Client: One valine on a target helix meets both CDR1 and CDR2 of my nanobody. What surrounds it? The target is L10-interacting MYB domain-containing protein-like, from Cornus florida.

Target sequence: MASQIADVEESALWSTQLERCFVDIMVEEVNKGNMPSGIFTSKCWKKIAEEFKNKTNHAYNVKQLKAKFNRLRTKHCEFSTLLNETTGFGWDAETNTVTADEETWQTYLRAHPNAKCFRKKGCENYKILGVLFNMSTATGQLHYASTQDPPNIDKE

Starting nanobody: QVQLQESGGGLVQPGGSLRLSCAASGDIYLILTMGWYRQAPGHQRELVAVKPYFGPPKYTESVKGRFTISRDNARKMVYLQMNSLKPEDTAVYYCNAEAILRSRGSDDAYDYWGQGTQVTVSS

Backbone model:
Amino acid sequence: MASQIADVEESALWSTQLERCFVDIMVEEVNKGNMPSGIFTSKCWKKIAEEFKNKTNHAYNVKQLKAKFNRLRTKHCEFSTLLNETTGFGWDAETNTVTADEETWQTYLRAHPNAKCFRKKGCENYKILGVLFNMSTATGQLHYASTQDPPNIDKE
Amino acid sequence: QVQLQESGGGLVQPGGSLRLSCAASGDIYLILTMGWYRQAPGHQRELVAVKPYFGPPKYTESVKGRFTISRDNARKMVYLQMNSLKPEDTAVYYCNAEAILRSRGSDDAYDYWGQGTQVTVSS
């Protein structure tokens, strides 16, 4: 009961657009070097809250923003587990669509019931959240490009 | 839209040292990894070192203990300190960045390359 009420409040309070704006603000702080150990200081959280209010006109307090940050971390972790530890799942990152047959879903959900939400759509902002939460996890997509031959530009 | 500018190459005696620098600029939302590759004449380009945003660097076996990659994320800089240089280290060294652009309208990351800087270790 309480978790379903929290899920309804999440949907009502956090549109995709508001979530992306929050992510973008956090990425700017990361780019400034303000997340050295994977957490933001209290001073940094106050800056994030002020910037969120300025850009969105939503005055969510630091407690609400920290709660959302933790929910994003959890969702990213759960989706990483689905993609990395199980065969039979496909992910189209452009449409954010997860594909698998029903047997694969039923088997996975017996061990990972919280992954039910991914039947409809994958983790929003997944690649960006990977930088925030787990430092270029080996999803394949983040590492395969470093093994490709570079373009040959010297022959022009 | 991304430019990678290498510097610090040159001619050095065996056992010597060089420090390569590379600056990324342009319409960059987020750089995921930065790294160095090298290509000797008649050989395929090979990875030398790569540094993710967070976490430890990775090196090809032949340079471990001699080369050190470091990254200044705020300035979008990557460095390669090359010590105890050997003639087989002679190559063109290329800076690489895996990055998401602000202007593409998607969160896909792509590889970007510098023009390269020559490192020559004369024997």

Consultant: That is Val131, numbering each chain sequentially rather than by antibody convention. Binder Leu30, Leu32, Tyr53 and Phe54 gather around it. Nearby, binder Tyr29 hydrogen-bonds to target Asp24, while binder Arg102 and Asp107 form salt bridges with target Glu28 and Arg20, respectively. Every structure and binding effect here is computed, not measured.

Client: With that as the template, is p.Leu30Met + p.Asp111Phe a tighter or looser binder?

Consultant: Looser, by prediction. In the template, CDR1's Leu30 rests against target Val27 and Val131, and CDR3's Asp111 grazes target Ser146 and Gln148. The mutant cannot be placed reliably, so the cause is unclear.

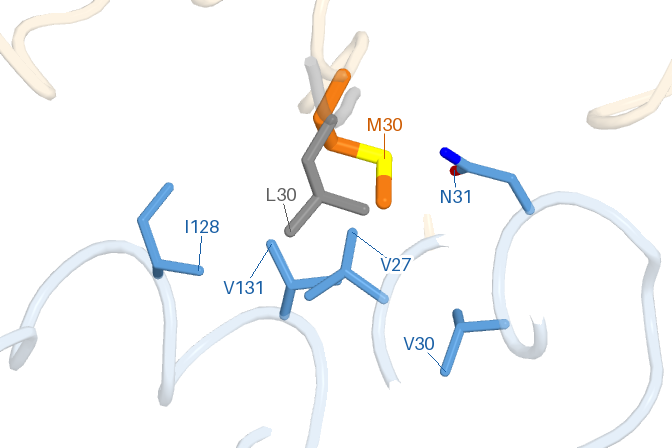
Mutation p.Leu30Met, with the old side chain gray, the new one orange, and target residues including Val27 and Val131 blue. Each close-up shows one of several predicted models, with close polar atoms joined by dashes; only those that persist from model to model count as bonds in the text.

Client: Would p.Lys58Glu + p.Ile100Val tighten or loosen the grip?

Consultant: Loosen it, as modelled. Lys58 in CDR2 has no stable partner, and Ile100 in CDR3 only brushes target Ile128. With the mutant's position uncertain, contacts cannot explain the loss.

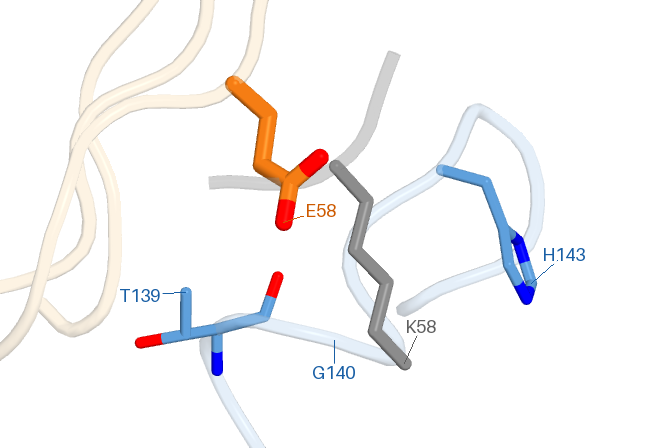
Mutation p.Lys58Glu with target Thr139, Gly140 and His143.

Client: What is your best estimate: does p.Pro52Val + p.Tyr53His strengthen, weaken or preserve binding?

Consultant: Strengthens it greatly, by prediction, making this the template. Within CDR2, Val52 just reaches target Asn134 and Tyr144, where proline had no lasting contact. His53 keeps tyrosine's packing against target Val30 and Val131 but loses its hydrogen bond to Val30's backbone. The binder shifts, perhaps because removing proline lets the loop settle, though either mutation could be responsible.

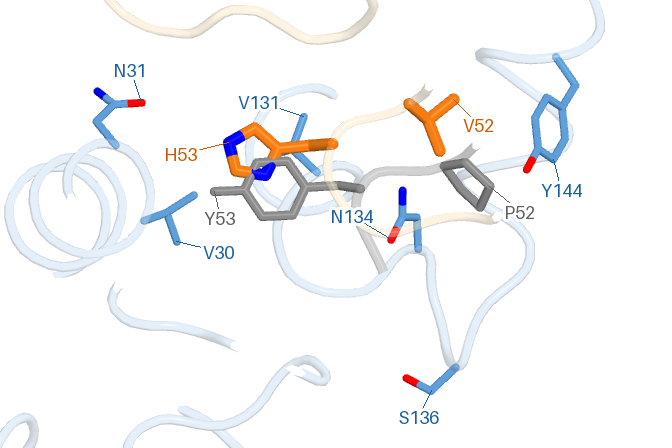
Mutations p.Pro52Val + p.Tyr53His with target Val30, Val131, Asn134 and Tyr144.

Client: Against that template, is p.Leu30Gly + p.Arg104Leu tighter or looser?

Consultant: Much tighter, as computed, so both carry forward. Gly30 gives up leucine's packing against target Val27, Ile128 and Val131, while CDR3's position 104 has no steady partner either way. The binder shifts, bringing its Leu32 against target Gly130 and its Val52 against target Asn134 and Met135. Less bulk may let neighbours seat better, but glycine's contribution is not isolated.

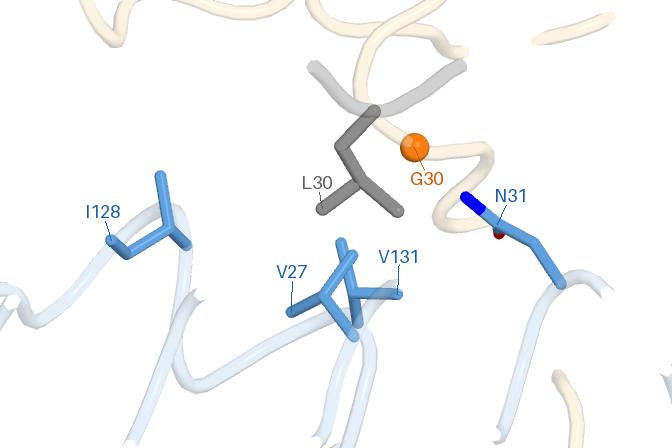
Mutation p.Leu30Gly with target Val27, Asn31, Ile128 and Val131.

Client: Would p.Phe54Ile + p.Ala99Val tighten or loosen the grip?

Consultant: Tighten it, by prediction, and this becomes the template. CDR2's Ile54 keeps phenylalanine's contacts with target Ser37 and Gly38 but drops Met35, Leu132 and Met135. In CDR3, position 99 remains unengaged and Ala109 leaves target Lys127. These lost contacts do not explain the gain.

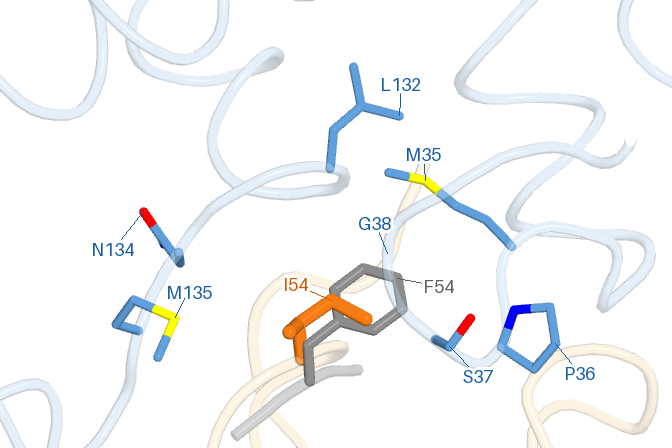
Mutation p.Phe54Ile with target Met35, Ser37, Gly38 and Met135.

Client: Does p.Tyr29Thr + p.Leu32Arg strengthen, weaken or preserve binding?

Consultant: Weakens it sharply, by this computed estimate. In the template's CDR1, Tyr29 bonds to target Asp24 and lies against Val27 and Ile128, while binder Leu32 covers target Gly130 and Val131. The mutant has no trustworthy placement, but removing a ring and putting charge on a hydrophobic patch could both hurt.

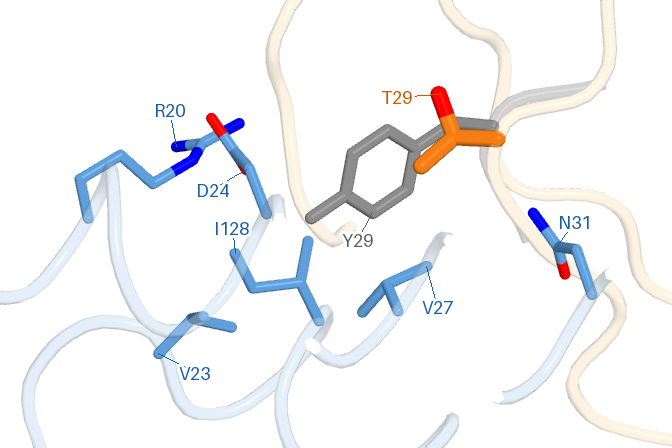
Mutation p.Tyr29Thr, laid onto the template's pose, with target Asp24, Val27 and Ile128.

Client: Is p.Ile54Leu + p.Gly55Ile tighter or looser than the template?

Consultant: Looser, as modelled. Leu54 still meets target Ser37 and Gly38. Ile55 presses on target Asn134, Met135 and Ser136, where glycine only skimmed Met135. However, the binder shifts: its Val52 loses target Met135, and its His53 loses packing with target Met35 and a hydrogen bond to Val131's backbone. The added bulk may displace CDR2.

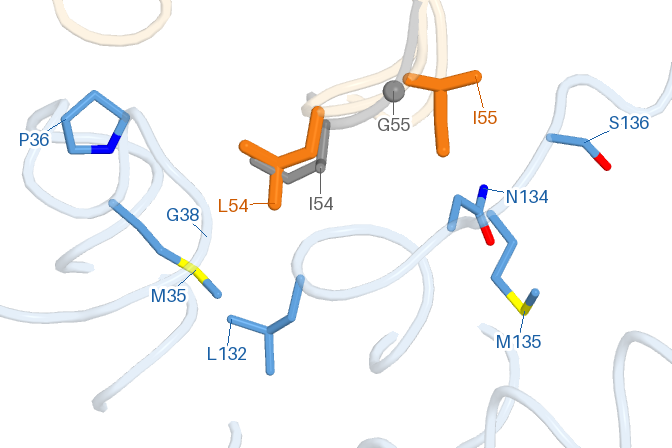
Mutations p.Ile54Leu + p.Gly55Ile with target Gly38, Asn134, Met135 and Ser136.

Client: Would p.Tyr29Met + p.Ile31Met tighten or loosen the hold?

Consultant: Loosen it, the prediction says. Met29 retains the packing and the backbone hydrogen bond to target Asn31, but lacks tyrosine's bond to Asp24. CDR1's position 31 still grazes target Val131, and binder Asp107 gains target Asn125. The missing hydroxyl is a plausible cause.

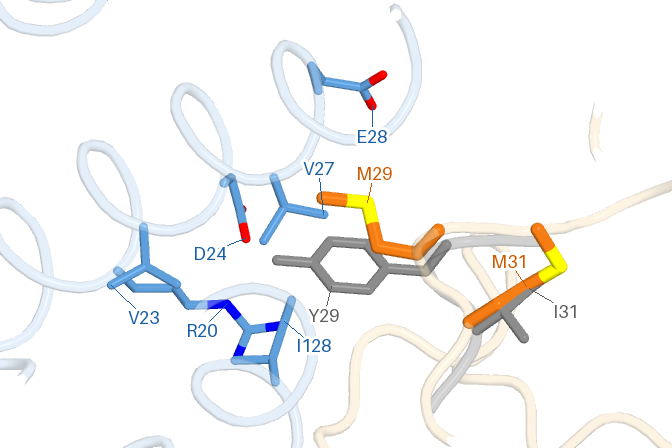
Mutations p.Tyr29Met + p.Ile31Met with target Asp24, Val27 and Ile128.

Client: Your estimate for p.Glu98Tyr + p.Arg102Asn: stronger, weaker or unchanged?

Consultant: Far weaker, as computed. In CDR3, short, neutral Asn102 cannot replace arginine's salt bridge to target Glu28. The binder docks differently, with Tyr98 brushing target Gln17 where glutamate brushed Gln141. The charge pair may help orient it, although position 98 could also matter.

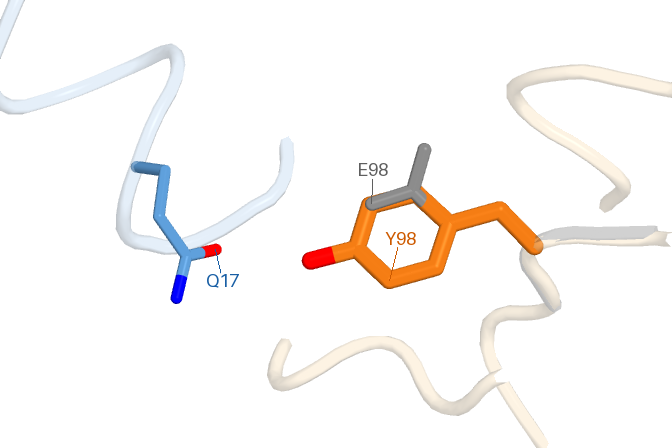
Mutation p.Glu98Tyr, with the old binder laid onto the new pose, near target Gln17.

Client: Is p.Tyr29Asn + p.Ile31Leu a tighter or looser binder?

Consultant: Looser, by prediction. Asn29 keeps only the backbone bond to target Asn31, apparently too short to replace tyrosine. Leu31 stays at the edge of target Val131. Binder Asp107 loses target Ile128, and a new backbone bond between binder Gly55 and target Asn134 seems not to compensate.

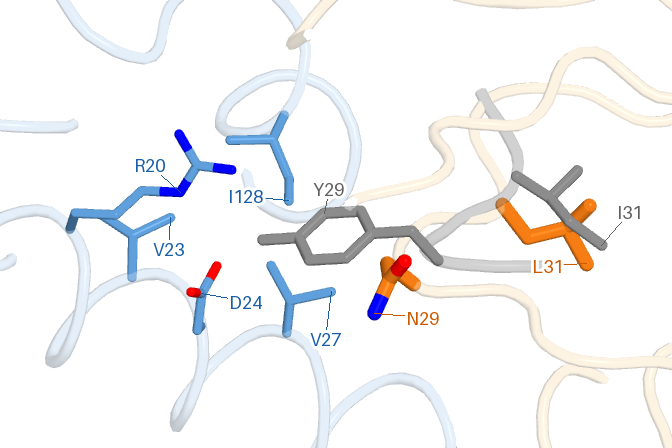
Mutations p.Tyr29Asn + p.Ile31Leu with target Asp24, Val27 and Ile128.

Client: Would p.Val52Pro + p.Ile54Phe tighten or loosen the grip?

Consultant: Loosen it greatly, as modelled. Both restore starting residues. Phe54 regains target Met35, Leu132 and Met135, but Pro52 loses target Asn134, and binder His53 loses its packing and hydrogen bond with Met35. A stiffer loop and a bulkier neighbour may keep histidine from seating.

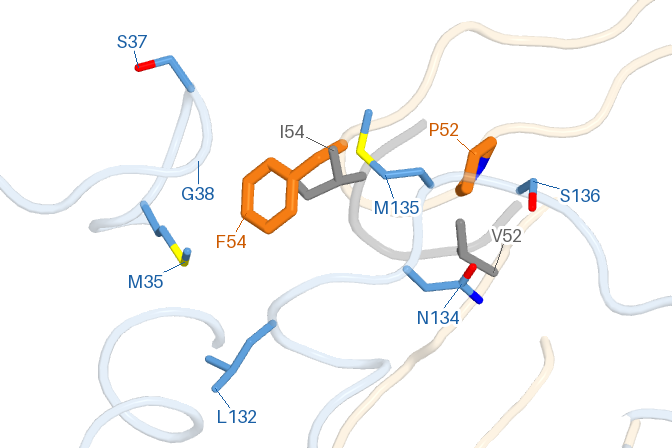
Mutations p.Val52Pro + p.Ile54Phe with target Met35, Leu132, Asn134 and Met135.

Client: Does p.Ile31Thr + p.Tyr110Phe strengthen, weaken or preserve binding?

Consultant: Roughly preserves it, by prediction, so the template stays. Thr31 skims target Val131 as isoleucine does, and CDR3's Phe110 loses only a glancing contact with target Gln148. Both positions appear peripheral.

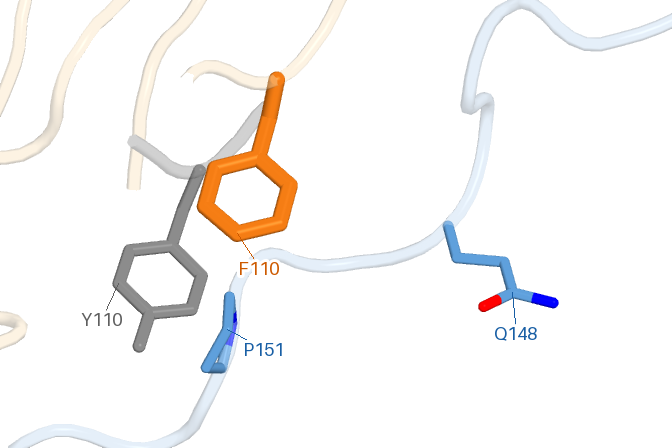
Mutation p.Tyr110Phe with target Gln148 and Pro151.

Client: Is p.Leu32Tyr + p.Val52Ile tighter or looser?

Consultant: Looser, as computed. Both keep their old partners. Tyr32 adds packing against target Lys127 and a hydrogen bond to its backbone, while Ile52 adds target Thr137. The binder shifts, suggesting that larger side chains gain contacts at the expense of overall fit.

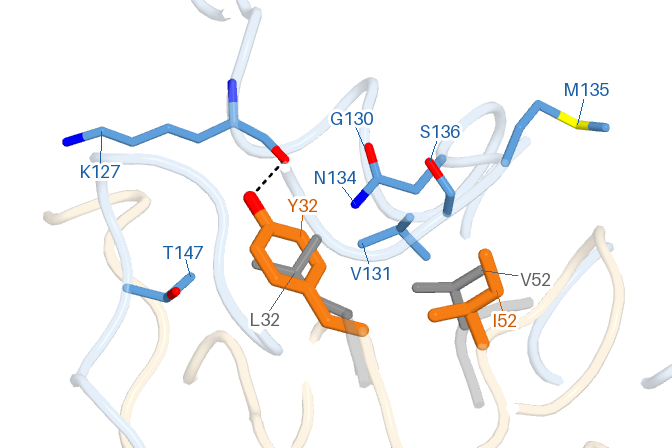
Mutations p.Leu32Tyr + p.Val52Ile with target Lys127, Gly130, Val131 and Asn134.

Client: Would p.Tyr29Thr + p.Val50Glu tighten or loosen the hold?

Consultant: Loosen it severely, by prediction. Thr29 keeps none of tyrosine's contacts, and the binder sits differently, with CDR2's previously unengaged position 50 grazing target Asn57. Both Thr29 mutants fare very poorly, which implicates losing tyrosine without isolating it.

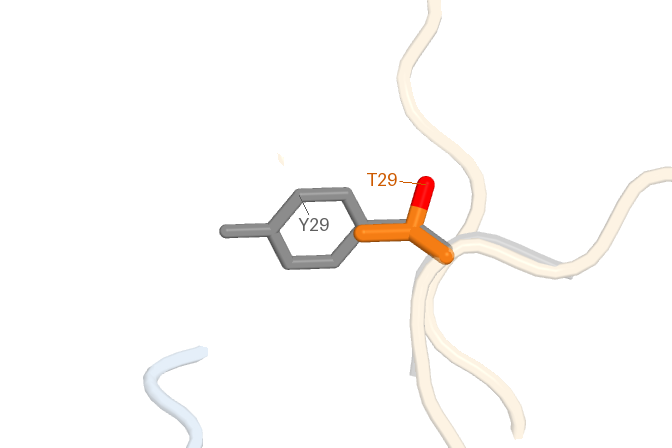
Mutation p.Tyr29Thr, with the old binder laid onto the new pose and no target residue close enough to draw.

Client: Does p.Leu32Tyr + p.Pro57Ser strengthen, weaken or preserve binding?

Consultant: Weakens it, as modelled. Tyr32 again adds target Lys127 to Gly130 and Val131, now without the hydrogen bond. CDR2's Ser57 loses proline's faint contact with target Ser136. Both Tyr32 mutants fall behind, so leucine probably fits better, though the accompanying mutations may contribute.

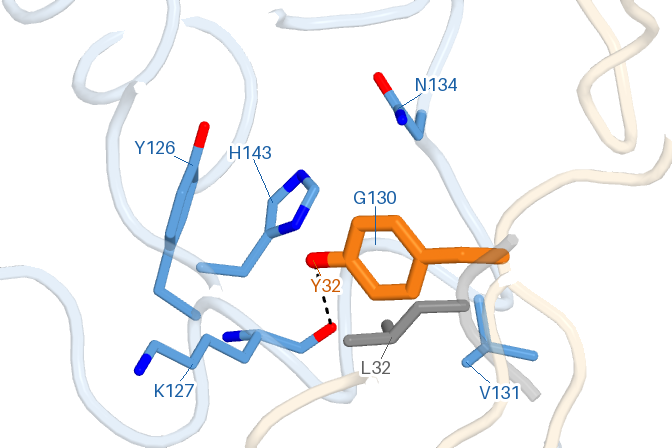
Mutation p.Leu32Tyr with target Lys127, Gly130 and Val131.

Client: Which design comes out best?

Consultant: The one carrying p.Leu30Gly + p.Pro52Val + p.Tyr53His + p.Phe54Ile + p.Ala99Val + p.Arg104Leu. It is predicted to bind far better than the start, with a confidently modelled interface.

Its sequence: QVQLQESGGGLVQPGGSLRLSCAASGDIYGILTMGWYRQAPGHQRELVAVKVHIGPPKYTESVKGRFTISRDNARKMVYLQMNSLKPEDTAVYYCNAEVILRSLGSDDAYDYWGQGTQVTVSS

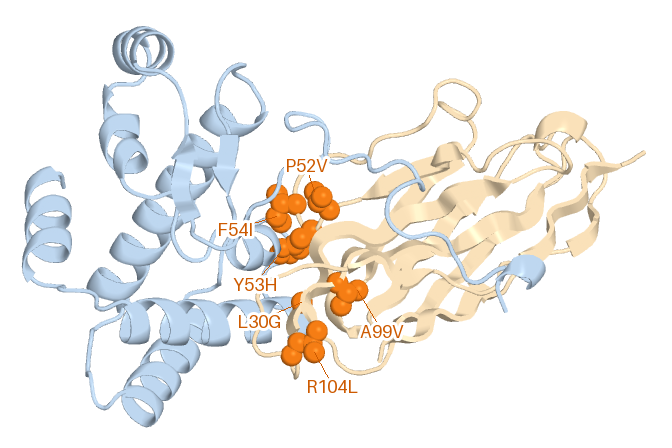
The final complex, with the target pale blue, the binder pale orange and side chains that differ from the start as orange spheres.

Client: What does this target want from a binder?

Consultant: In CDR1, the predictions favor Tyr29, whose ring covers target Val27 and Ile128 while its hydroxyl reaches Asp24. They also favor a moderately sized hydrophobic residue, Leu32, over target Gly130 and Val131.

In CDR2, they favor compact Val52 against target Asn134 through Ser136, His53 bonding to the backbones of target Met35 and Val131, and aliphatic Ile54 beside target Ser37 and Gly38. Glycines at binder positions 30 and 55 may leave room for this fit. In CDR3, the favored design keeps Arg102 and Asp107 paired with target Glu28 and Arg20.

The mutations come in pairs, so individual preferences remain inferences. Still, the predictions argue against replacing binder Tyr29 or Arg102, putting charge or a large ring at 32, restoring proline at 52, or crowding CDR2 for extra contacts.